# Designing a minibinder against arsenate reductase

The target was a bacterial arsenate reductase.

Target sequence: MRKSVLFVCYGNACRSIMAEALDRHHWGEKLEAASAGVSALGYIPEETIKVLDEVGVSTDGLYSKGLSELDIDGFHLILDLVLYPLEGMISPSFEGKVIPWHVRDPYMEGLDSFRQTRNDIEWLVTEKLSEWLDGE

Starting binder: QSEEMRRLELKYLFGQRMFDGFVVWRLADEEEREELEEELEDFLRELRRRFDVSEEELDELFDEFVEELSKFDEKIRDKIREFREFLRRQ

Structure prediction before any mutation:
Amino acid sequence: MRKSVLFVCYGNACRSIMAEALDRHHWGEKLEAASAGVSALGYIPEETIKVLDEVGVSTDGLYSKGLSELDIDGFHLILDLVLYPLEGMISPSFEGKVIPWHVRDPYMEGLDSFRQTRNDIEWLVTEKLSEWLDGE
Amino acid sequence: QSEEMRRLELKYLFGQRMFDGFVVWRLADEEEREELEEELEDFLRELRRRFDVSEEELDELFDEFVEELSKFDEKIRDKIREFREFLRRQ
């Protein structure tokens, strides 16, 4: 079965949308990616789309959604971008990993902040993510 | 744009900052909590000015924040309410 990762932030509009888009771009069908938020914003800000476009990454088919819309126990890896203790939402039978990796929210901090967040997340997705998947 | 969009943005900005503050507050000592309080008060003052938020609407935002997180993770309900009271002392 193909491995899967869930990226969690607060609003599912900036950080976790970027992570899902970048994961899909770099990993394609090799790794299933999803994203969700604690309290979904309900749309993807233009800045999120713009900074991903700058590096050739599409957000087609992605949208802002809440954690309640997903079965989070079904993921192999959960990336907690907001350092919230998600363990309370996971069943005792969960066999995956929850990895805290704080990423600063760029919302309303200007386009350069969105670019920095994109770069940090791209590094995470391309250079660190496999370390947590290999222990399977 | 619309009042619906204003309220969505307001809820997001408020919720995100309070959530970040709550995460920090849980781990903070007394000195760190005093610094956090000042930062959150400055944020709330600017939020109220930018979005023309009344005291009543601010109370509604806090109530929604507490309720949403409590449904999400009921184990932290008392801690969230404690955090809310921490902020109201100002």

All structures and binding outcomes here were computed, not measured.

## 1. Q16->W and F72->W

Relative to the starting binder, the initial baseline, these swaps were predicted to be deleterious. On binder helix 1, W16 still lay against target Y10 and D105 but lost glutamine's hydrogen bond to target R15. On helix 3, W72 traded target V38 for S68, while binder E68 lost its hydrogen bond to target S39. Either bulky ring could have been responsible.

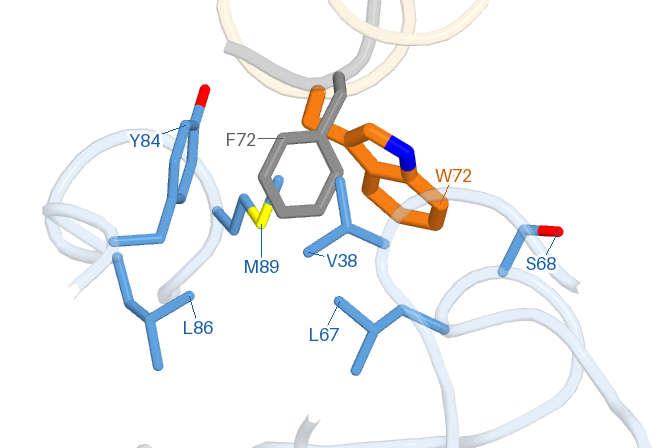
F72->W near target V38, L67, S68 and M89, with the old side chain gray, the new one orange and target residues blue. In every panel, a dashed line is a polar contact in that particular model; the text follows the consensus of the predictions, so the two can differ.

## 2. E9->A, Q16->E and L69->M

This variant was expected to be a stronger binder and became the baseline. E16 formed a salt bridge with target R15, despite sitting near the negatively charged target D105. M69 on helix 3 settled against target V38, which leucine had only grazed, and binder Y12 added packing against target D105. On helix 1, A9 gave up a hydrogen bond to target Y43. The salt bridge plausibly helped, but no swap was tested alone.

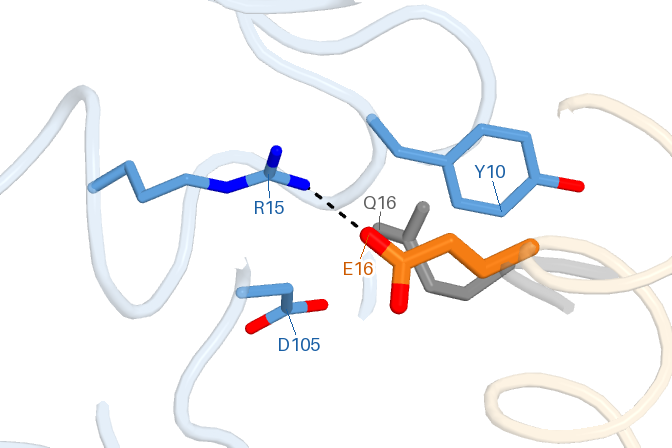
Q16->E beside target Y10, R15 and D105.

## 3. Y12->L and R50->F

The pair was predicted to be neutral, so the baseline stood. L12 on helix 1 kept target Y10, L41 and Y107 but lost G11 and D105, including the hydrogen bond to the latter. Position 50 on helix 2 only brushed target M108 with either side chain. Tyrosine's extra contacts seemed dispensable in this combination.

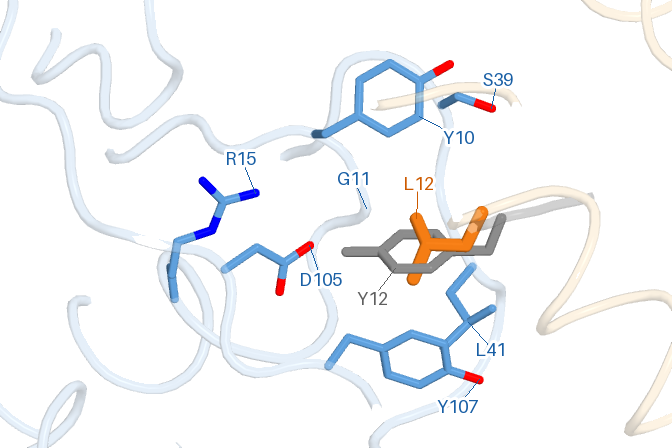
Y12->L among target Y10, G11, L41, D105 and Y107.

## 4. K11->R, G15->I and F19->I

A much weaker binder was expected from these helix 1 swaps. R11 gained a hydrogen bond to target S39, but I15 replaced glycine's backbone hydrogen bond to target Y10 with packing. I19 retained only target Y10, losing the V38, V82 and Y84 that the phenyl ring had reached. Binder M69 also left target V38. Both crowding at 15 and poorer hydrophobic coverage at 19 were plausible causes.

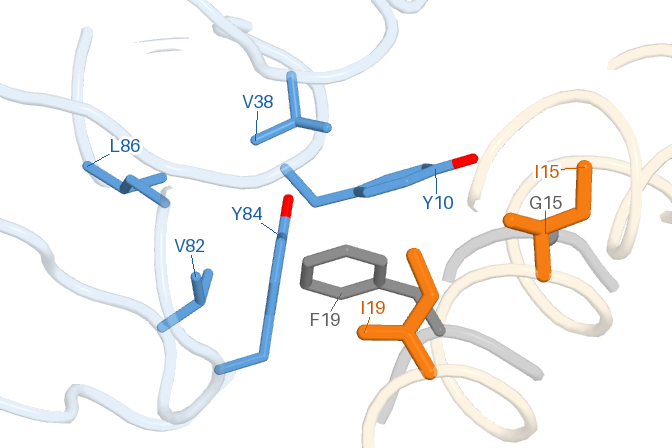
F19->I and G15->I near target Y10, V38, V82 and Y84.

## 5. R17->A

Trimming this helix 1 arginine was predicted to be neutral, and the swap was not kept. Neither side chain touched the target consistently, which probably explained the indifference.

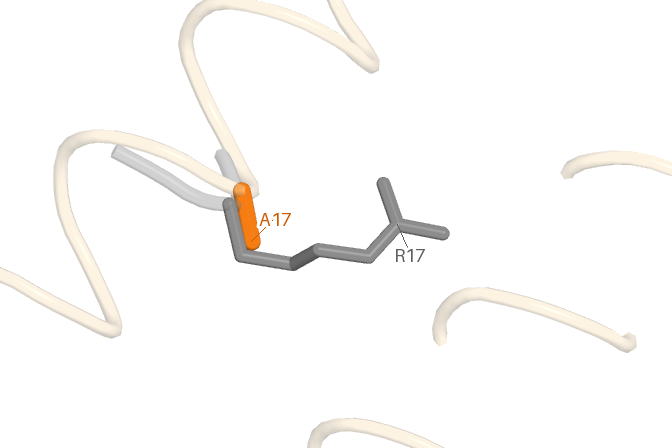
R17->A, with no target residue near enough to draw.

## 6. Y12->H

Histidine was predicted to be beneficial and entered the baseline. It preserved the hydrogen bond to target D105 and stayed against target L41 and Y107, while shedding tyrosine's packing with Y10, G11 and D105. Fewer contacts could therefore accompany a better prediction. Perhaps the site suited a side chain that was both compact and able to hydrogen-bond: leucine had offered only the first property, tyrosine only the second.

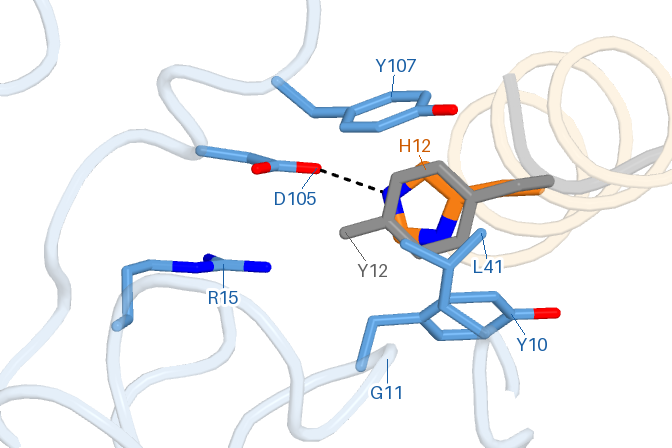
Y12->H among target Y10, L41, D105 and Y107.

## 7. F51->W

Enlarging this helix 2 ring gave a variant expected to be a weaker binder. Both phenylalanine and tryptophan rested against target M108, so the contacts did not explain the decline.

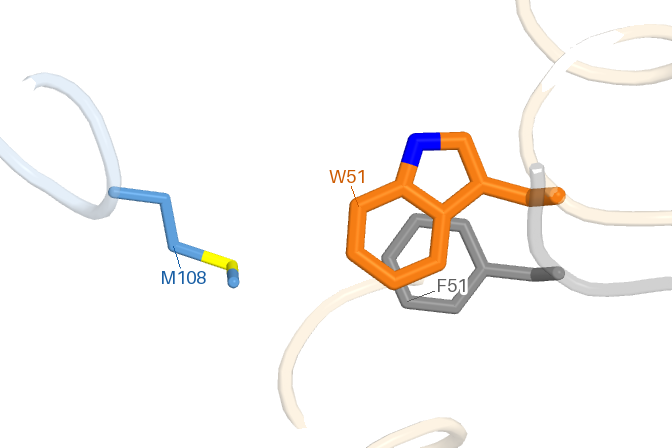
F51->W beside target M108.

## 8. A9->L

This helix 1 swap was predicted to be strongly deleterious. Alanine by now sat against target Y107, and leucine did too. The contacts revealed no cause, though there may have been too little room for a branched side chain.

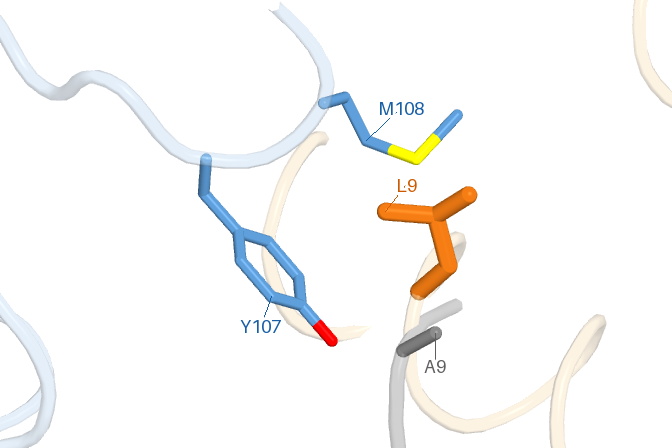
A9->L near target Y107 and M108.

## 9. M5->L

The prediction was neutral, and methionine stayed. Near the start of helix 1, either residue leaned on target Y43, suggesting that this ring accepted hydrophobic partners of different shapes.

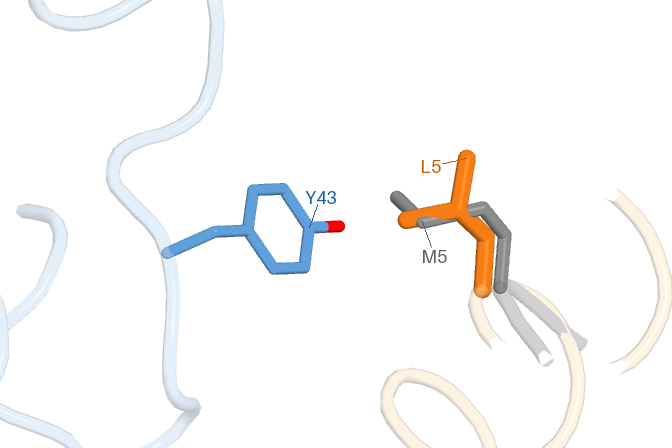
M5->L beside target Y43.

## 10. G15->I

On its own, this swap was expected to yield a far weaker binder. Glycine had made a backbone hydrogen bond to target Y10; with isoleucine, the binder could not be placed reliably on the target. Helix 1 probably approached too closely here to admit a bulky side chain. This swap could have sufficed for the decline in variant 4, leaving the cost of F19->I uncertain.

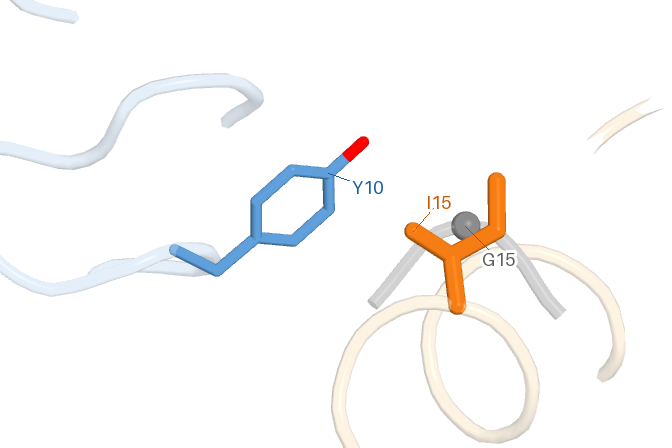
G15->I beside target Y10.

## 11. V23->Y and K79->E

Together these swaps were predicted to be beneficial, and both joined the baseline. On helix 1, valine had reached only target Y84, whereas tyrosine spread across L83, Y84 and P85 of that loop. Position 79 on helix 4 had no lasting target contact before or after. Broader coverage of a largely nonpolar surface was the likelier explanation, although an indirect contribution from E79 could not be excluded.

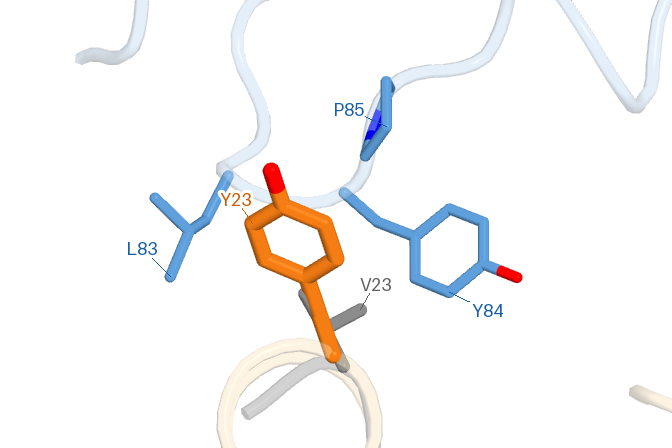
V23->Y alongside target L83, Y84 and P85.

## 12. L8->K, L13->G and G15->W

This helix 1 variant was expected to be a much weaker binder. K8 let go of target Y43, G13 scarcely reached target Y107, and W15 pressed against target Y10 in place of the backbone hydrogen bond.

The binder shifted, separating M5 from target Y43 and A9 from target Y107, and breaking the hydrogen bond from H12 to target D105. New salt bridges joined binder R17 to target E109 and binder D20 to target R15, although R17 also approached the positive target R104. Bulk at 15 was again a suspect, but so was the loss of both leucines.

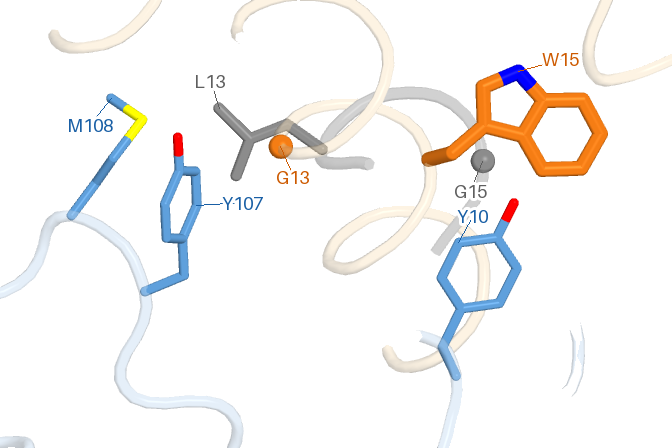
L13->G and G15->W near target Y10, Y107 and M108.

## 13. K11->R and R49->K

These charge-preserving swaps were predicted to be neutral and were left behind. K11 had skimmed target S39, whereas R11 hydrogen-bonded to the backbone of target A40. Binder E68 gained packing against target S39, and position 49 on helix 2 remained without a stable partner on the target. The added contacts apparently offered little net benefit.

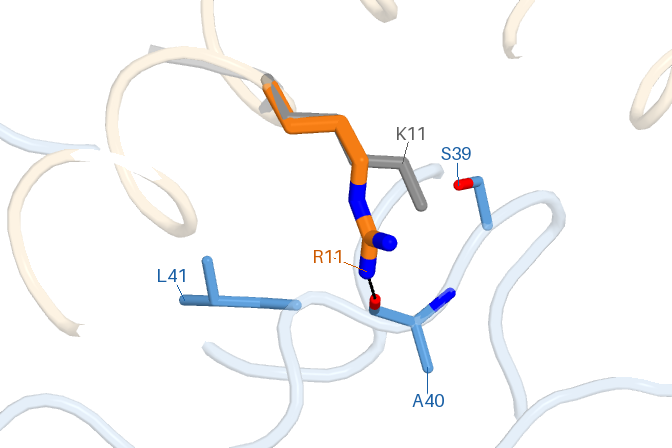
K11->R near target S39, A40 and L41.

## 14. E16->I and I76->V

The combination was predicted to be deleterious. I16 stayed against target Y10 and D105 and removed the like-charge pairing with D105, but forfeited the salt bridge to target R15. In a binder loop, V76 kept a faint contact with target Y84 and lost one with M89. Hydrogen bonds from binder H12 to target D105 and binder G15 to target Y10 also vanished, as did packing between binder M69 and target V38, so several losses could have contributed.

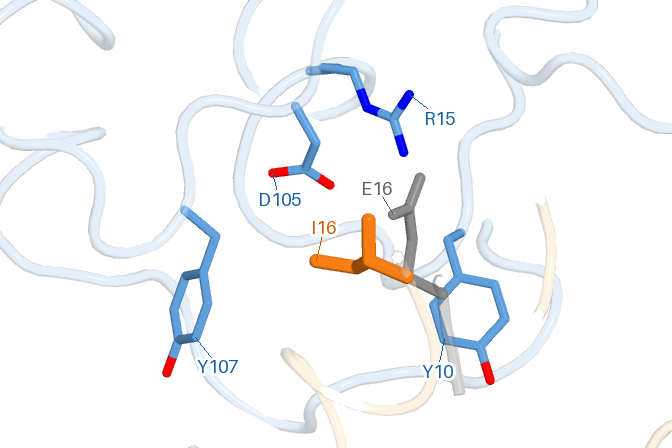
E16->I among target Y10, R15, D105 and Y107.

## 15. E16->I and I76->F

Here too, a weaker binder was expected. I16 again lacked the salt bridge, and F76 merely grazed target M89, but the wider losses of variant 14 did not recur. The shared swap suggested that pairing with target R15 outweighed repulsion from target D105, although E16->I was never tested alone.

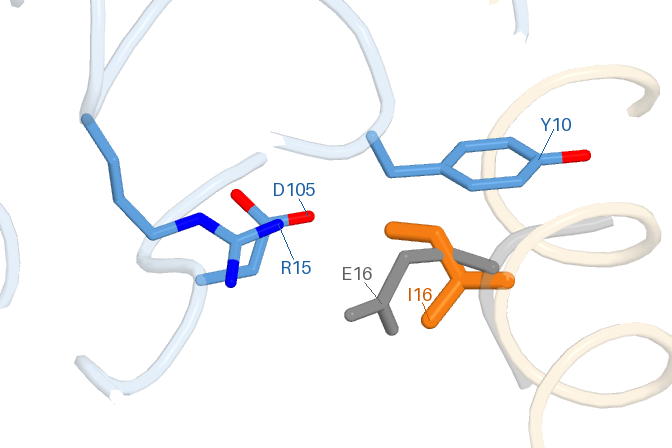
E16->I beside target Y10, R15 and D105.

## 16. L27->S

Serine at this helix 1 position was predicted to be deleterious. Neither residue engaged the target steadily, yet binder F22 lost target Y84, and binder Y23 lost target L83 and P85. Leucine, a better helix former than serine, may have held this stretch in position against the target loop.

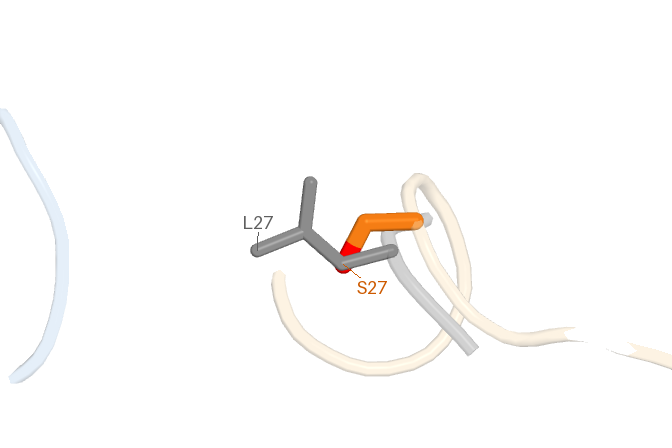
L27->S, with no target residue within drawing range.

## 17. L8->E, F19->W and F72->W

These swaps were predicted to be strongly deleterious. E8 only skirted target L41 and Y43, where leucine had rested on Y43. W19 kept target Y10 and V38 but exchanged V82 and Y84 for M89, while W72 lost target V38 and L86. Tryptophan may have fitted this hydrophobic patch less well than phenylalanine, though the new charge at 8 could also have mattered.

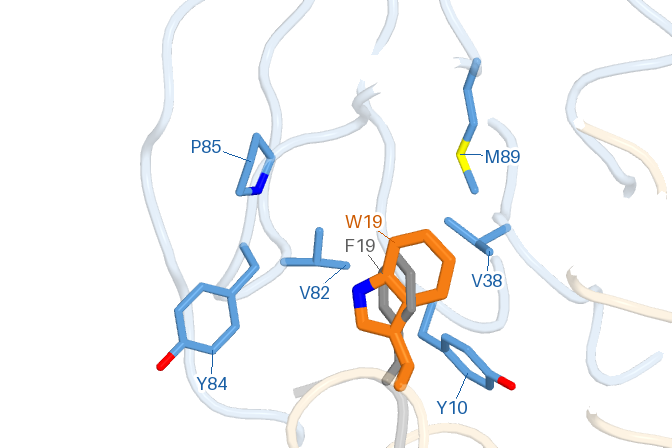
F19->W among target Y10, V38, V82, Y84 and M89.

## What the predictions favored

Variant 11 was the best design, with a confidently modelled interface and far stronger predicted binding than the start. It carried E9->A, Y12->H, Q16->E, V23->Y, L69->M and K79->E.

Final binder: QSEEMRRLALKHLFGERMFDGFYVWRLADEEEREELEEELEDFLRELRRRFDVSEEELDELFDEFVEEMSKFDEKIRDEIREFREFLRRQ

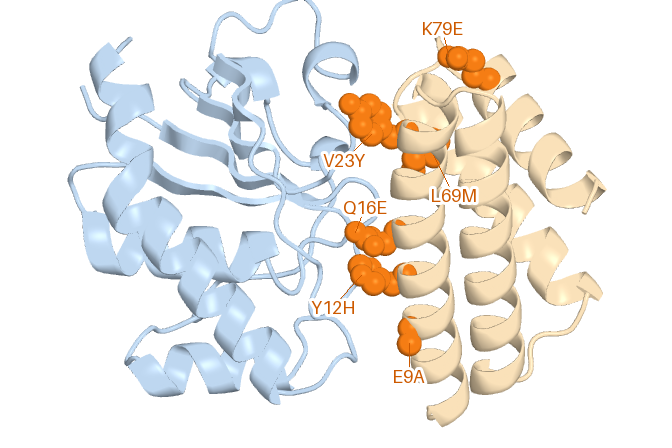
The final complex, with the target pale blue, the binder pale orange and side chains changed from the start as orange spheres.

Binder helix 1 carried most of the interface. At its center, the predictions favored glycine at 15 against target Y10, a compact hydrogen-bonding histidine at 12 for target D105, and probably an acid at 16 for target R15. Toward its start, they favored hydrophobic residues at 5 and 8 on target Y43, with a small alanine at 9 and leucine at 13 on target Y107.

Aromatic binder residues F19, F22 and Y23 covered target V82 to P85, apparently supported by binder L27. From helix 3, M69 met target V38 and F72 spanned target V38, L67, L86 and M89, while F51 on helix 2 met target M108.

The predictions most clearly disfavored bulk at binder position 15 and leucine at 9, followed by tryptophan at 51 and serine at 27. Evidence from combined swaps also argued against hydrophobic residues at 16, charges at 8, and replacing the phenylalanines at 19 and 72.